# Swapping side chains on a minibinder against a GIY-YIG domain protein

The surface this binder covers, on a bacterial GIY-YIG domain-containing protein, is a patchwork of helices and loops with charged, polar and oily side chains. The binder has 93 residues and three helices. Every structure and binding outcome here comes from computation, not experiment.

Target sequence: MKIGTYEFNRICNIEPEQNSGGLVSQYMPQSRYKNKNRLPLNRYGKGPFCKFRIPNCYPVSGVYAIVVGDKVKYIGECLNLSLRYNMGYGIISPRNCFKGGQETNCRVNNLVYEAASAGLKISLWFLQTGDYKAVESKLRATMEPEWNRI

Starting design: DDFDFDFDDDDEGDSEYRDKLLMKAKELLMELFQKYSKLADKAYEDDDEEELEKLEEILDIFDDFFEELDTGDLSPSEIKKIYKELKEIEKAL

The starting design, which the model cannot place confidently on the target, is the initial running best. All swaps are in the binder.

## Isoleucine in place of Leu52, asparagine in place of Asp60, glycine in place of Phe62

These helix 2 residues have no known contacts. The candidate is predicted to bind worse than the start. It also lacks a reliable pose, so contacts offer no explanation.

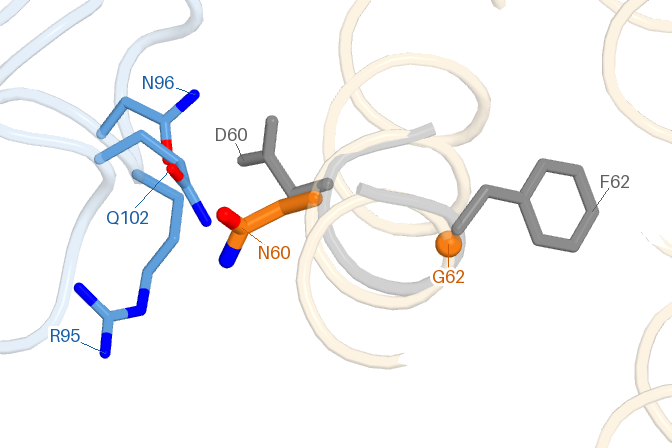
The swaps at 60 and 62 near target Arg95, Asn96 and Gln102, with old side chains gray, new ones orange and target residues blue. The close-ups each come from a single predicted structure, whose polar contacts are dashed; some don't hold up in repeat predictions, and the text doesn't count them.

## Tryptophan in place of Asp63, proline in place of Asp70

Neither helix 2 aspartate has an established partner. Predicted binding is worse, and placement stays uncertain. Proline tends to disrupt helices, which may contribute.

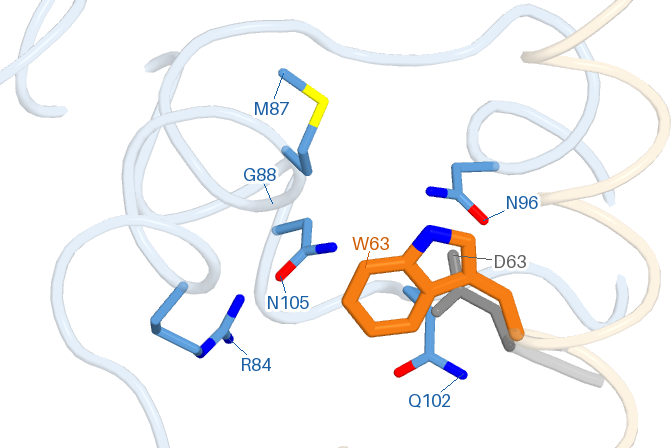
Tryptophan in place of Asp63, near target Arg84, Met87 and Gln102.

## Serine in place of Met30, valine in place of Phe33, isoleucine in place of Glu57

Met30 and Phe33 lie in helix 1 and Glu57 in helix 2, all without assignable contacts. This candidate is predicted to bind worse, with no settled pose to show why.

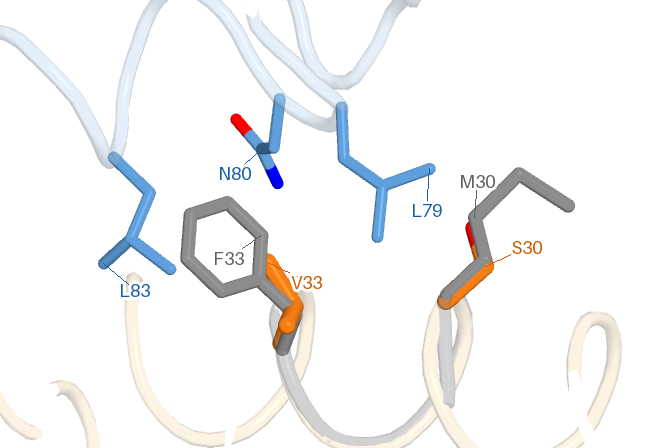
The swaps at 30 and 33, with target Leu79, Asn80 and Leu83.

## Tryptophan in place of Gln34, aspartate in place of Ser37, glutamate in place of Asp41

The old residues line one side of helix 1, their partners unknown. The candidate is predicted to bind far better and becomes the running best.

A confident pose emerges. Trp34 rests against target Lys51, Phe52, Arg53 and Ile91 and hydrogen-bonds to the backbone of target Asn86. Asp37 hydrogen-bonds to target Tyr27 and forms salt bridges with target Arg32 and Lys51, the latter shared with Glu41. A broad ring beside acids plausibly suits this oily, positively charged patch, though no single swap can take the credit.

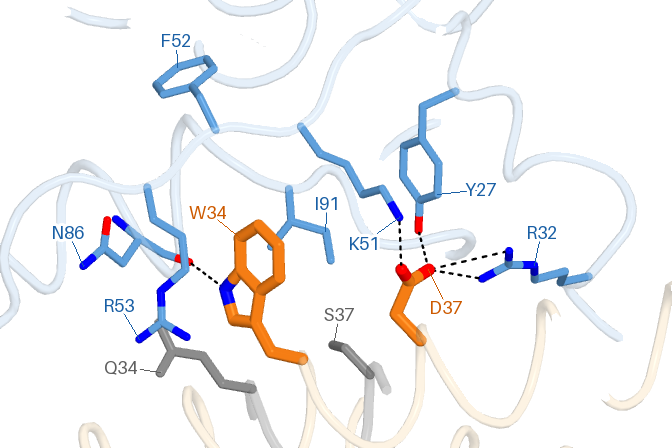
The swaps at 34 and 37 among target Tyr27, Arg32, Lys51, Phe52 and Ile91.

## Leucine in place of both Phe33 and Phe66

Phe33 touches target Ile91, Ser93 and Pro94, while Phe66, in helix 2, meets target Met87. The model predicts far worse binding. The pose becomes unreliable, perhaps because leucine fills less space at one or both sites.

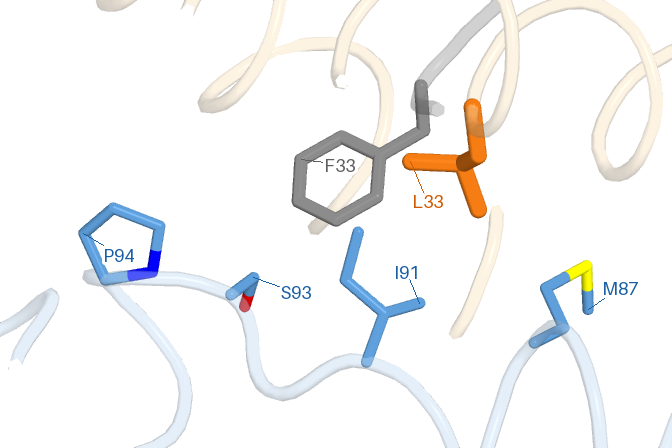
Leucine in place of Phe33, beside target Met87, Ile91, Ser93 and Pro94.

## Glutamine in place of Trp34, tyrosine in place of Leu59, glutamine in place of Asp60

Trp34 occupies the patch around target Phe52. In helix 2, Leu59 touches target Pro94 and Asp60 pairs with target Lys34. This candidate is predicted to bind far worse and loses its confident placement. Removing the tryptophan ring is a likely cause, although a salt bridge goes too.

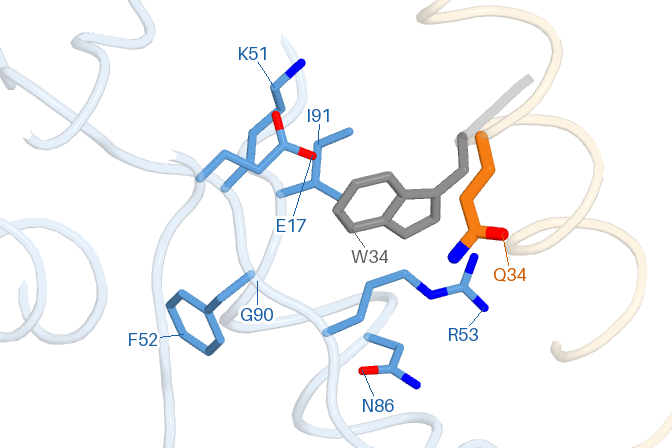
Glutamine in place of Trp34, near target Lys51, Phe52, Arg53 and Ile91.

## Tyrosine in place of Leu22, methionine in place of Leu86

Neither Leu22 in helix 1 nor Leu86 in helix 3 consistently reaches the target. The pair is predicted to bind better, and both swaps join the running best.

Tyr22 lies against target Pro59 and Asn80, while binder Met86 makes no lasting contact. The pose shifts: binder Lys26, Tyr44 and Glu56 gain packing as Leu59 and Asp60 lose theirs. Tyrosine's longer reach may help by extending the interface.

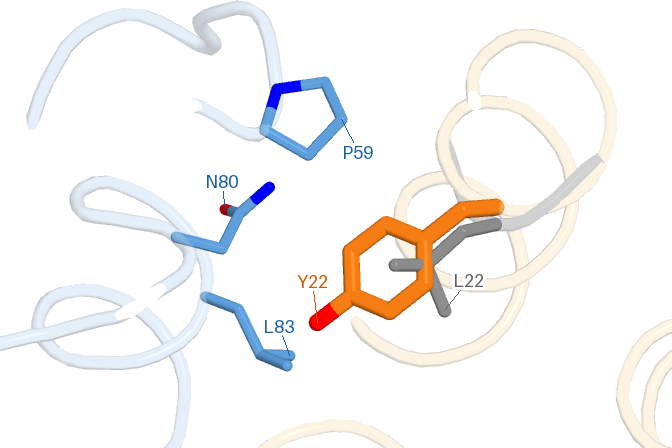
Tyrosine in place of Leu22, beside target Pro59, Asn80 and Leu83.

## Aspartate in place of Glu56, glutamate in place of Asp70

In helix 2, Glu56 forms a salt bridge with target Arg32, and Asp70 with target Arg84. Far worse binding is predicted. The binder shifts, Asp56 only grazes its arginine, and Glu70 has no stable partner. Charge is unchanged, so side-chain length probably matters at one or both positions.

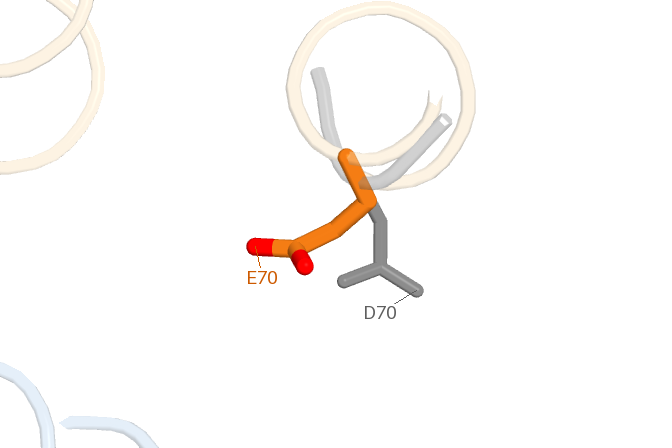
Glutamate in place of Asp70, with no target residue close enough to draw.

## Valine in place of Met30, leucine in place of Asp63

Met30 contacts target Leu83 and Asn86. Asp63 hydrogen-bonds to target Ser93 and pairs with target Arg95. The candidate is expected to bind worse.

Val30 keeps only the Asn86 contact. Leu63 still touches Arg95 but makes neither polar bond, and binder Glu56 and Asp64 also lose salt bridges. These losses may outweigh a new bridge from binder Glu31 to target Arg53.

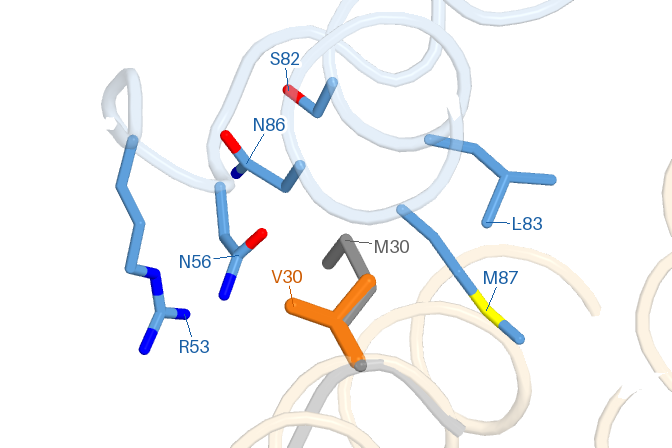
Valine in place of Met30, near target Arg53, Leu83 and Asn86.

## Threonine in place of Phe33, asparagine in place of Asp63

Phe33 now covers target Met87, Ile91 and Ser93, and Asp63 engages target Ser93 and Arg95. This pair is predicted to bind far worse. No dependable pose remains, plausibly because an aromatic contact and a charge pair disappear together.

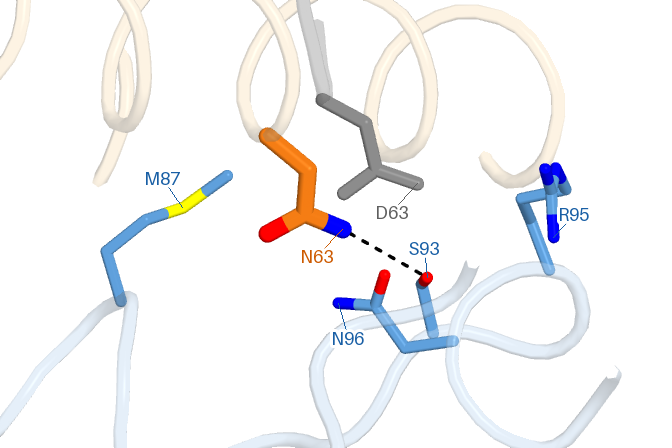
Asparagine in place of Asp63, near target Ser93 and Arg95.

## Tyrosine in place of Asp37, aspartate in place of Glu56, tryptophan in place of Phe62

Asp37 links target Tyr27, Arg32 and Lys51, Glu56 shares that arginine, and Phe62 brushes target Met87. Predicted binding is far worse, with placement uncertain. Putting a bulky neutral ring between two positive charges is one plausible cause.

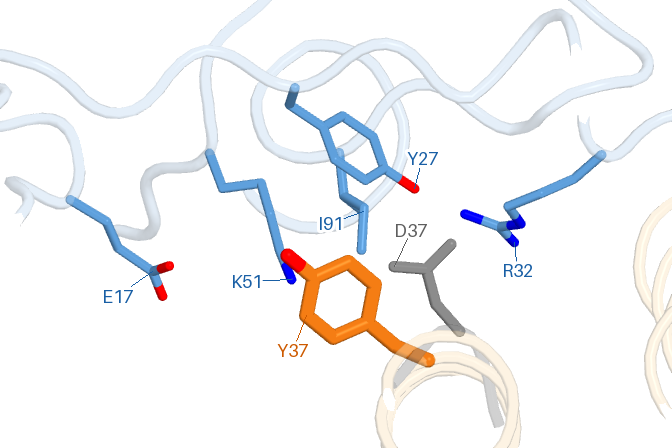
Tyrosine in place of Asp37, among target Tyr27, Arg32 and Lys51.

## Methionine in place of Asp19, tryptophan in place of Leu69

Asp19 in helix 1 touches target Pro59, and Leu69 in helix 2 skims target Leu83. The candidate is predicted to bind far worse. Its pose is unresolved, which such modest contacts do not readily explain.

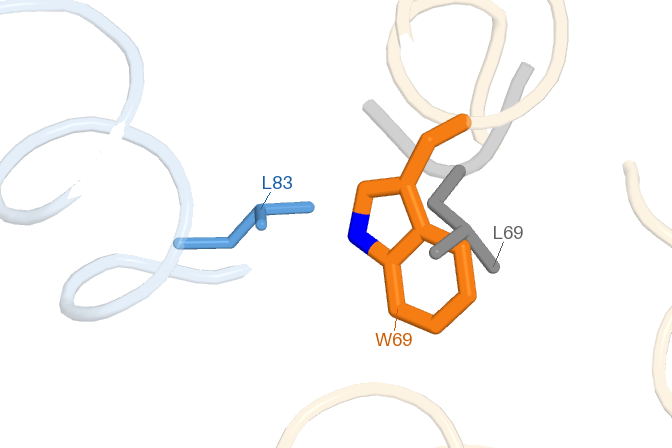
Tryptophan in place of Leu69, beside target Leu83.

## Proline in place of Asp37, asparagine in place of Leu52, tyrosine in place of Phe62

Asp37 holds its polar network, while Leu52 and Phe62 just reach target Arg32 and Met87, respectively. The prediction is for far worse binding, without a trustworthy pose. Proline removes the charge and may also bend helix 1.

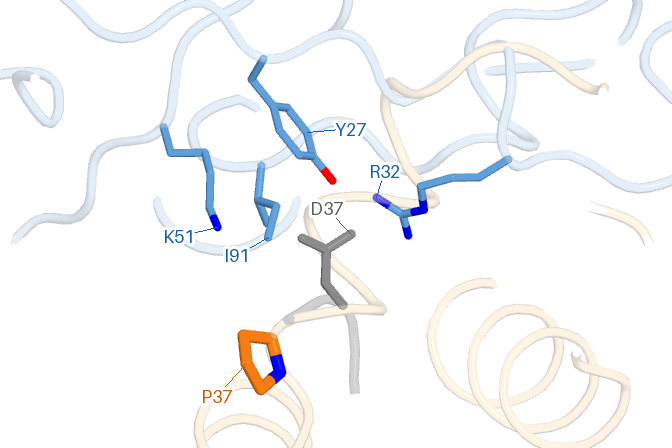
Proline in place of Asp37, among target Tyr27, Arg32 and Lys51.

## Valine in place of Met30, lysine in place of Phe66

Met30 meets target Leu83 and Asn86, and Phe66 spans target Leu83, Met87 and Gly88. Together the swaps are predicted to bind far worse.

Both new residues touch Met87 but miss Leu83, and Lys66 hydrogen-bonds to target Gln102. The binder moves, breaking its Trp34 hydrogen bond. That rearrangement may matter more than either side chain alone.

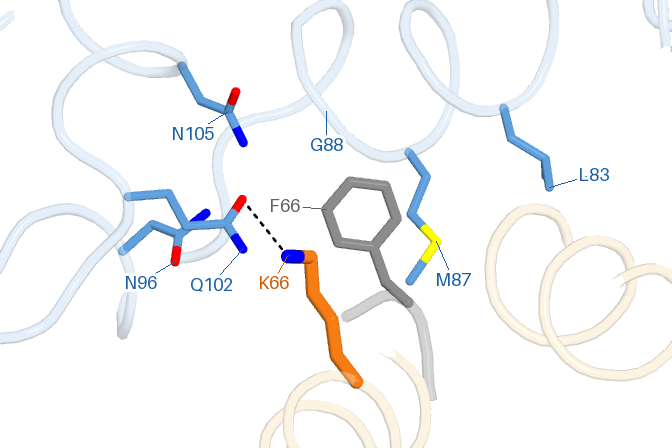
Lysine in place of Phe66, near target Leu83, Met87 and Gln102.

## Serine in place of Lys26, valine in place of Met30

Lys26, in helix 1, hydrogen-bonds to target Asn56, Asn80, Ser82 and the Cys57 backbone. One turn along, Met30 touches target Leu83 and Asn86. This candidate is predicted to bind far better and takes over as the running best.

Ser26 bonds only to Asn80, while Val30 keeps both methionine contacts and adds target Asn56. Binder Tyr22 gains a hydrogen bond to target Asn80, the binder's Glu27 backbone gains one to target Asn56, and binder Glu31 pairs with target Arg53. Two smaller side chains may let helix 1 settle closer, offsetting salt bridges lost from helix 2. Valine also appeared in two losing candidates, so its effect probably depends on the accompanying swaps.

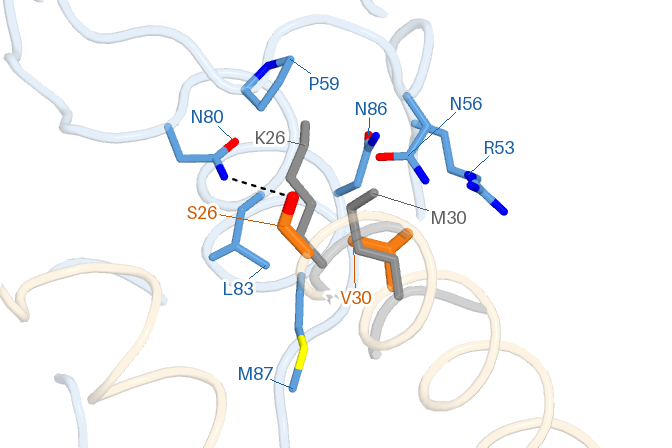
The swaps at 26 and 30, beside target Asn56, Asn80, Leu83 and Asn86.

## Lysine in place of Phe5, aspartate in place of Glu57, lysine in place of Phe66

Phe5, in a loop, and Glu57 have no regular target partners, while Phe66 covers target Leu83, Met87 and Gly88. Predicted binding is about the same, so the running best stands.

Positions 5 and 57 remain unengaged. Lys66 retains Leu83 and Met87, probably through its hydrocarbon stem, so a ring there seems dispensable in this setting.

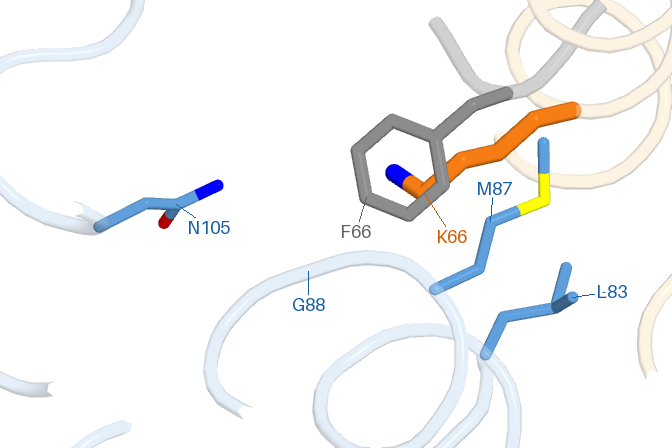
Lysine in place of Phe66, beside target Leu83, Met87 and Gly88.

## What this target wants from a binder

The overall best carries Tyr22, Ser26, Val30, Trp34, Asp37, Glu41 and Met86, and is predicted to bind far better than the start.

Final design: DDFDFDFDDDDEGDSEYRDKLYMKASELLVELFWKYDKLAEKAYEDDDEEELEKLEEILDIFDDFFEELDTGDLSPSEIKKIYKEMKEIEKAL

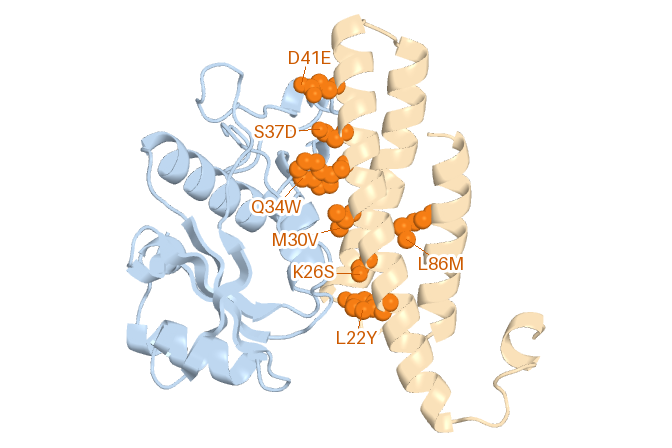
The final complex, target pale blue and binder pale orange, with changed side chains as orange spheres.

Since swaps came in groups, individual preferences are inferences. Along binder helix 1, the predictions favor tyrosine at 22 reaching target Asn80, small residues at 26 and 30 together, phenylalanine at 33 over target Met87 and Ile91, and tryptophan at 34 against target Lys51, Phe52 and Arg53.

They also favor acids facing the target's positive charges: binder Asp37 at Arg32 and Lys51, binder Asp63 at Arg95, and binder Asp70 at Arg84. Binder position 66 can take phenylalanine or, in the final setting, lysine against target Leu83 and Met87.

The predictions argue against shrinking the binder's rings at 33 and 34, neutralizing its acids at 37 and 63, placing proline in its contact helices, and assuming that acids of different lengths are interchangeable.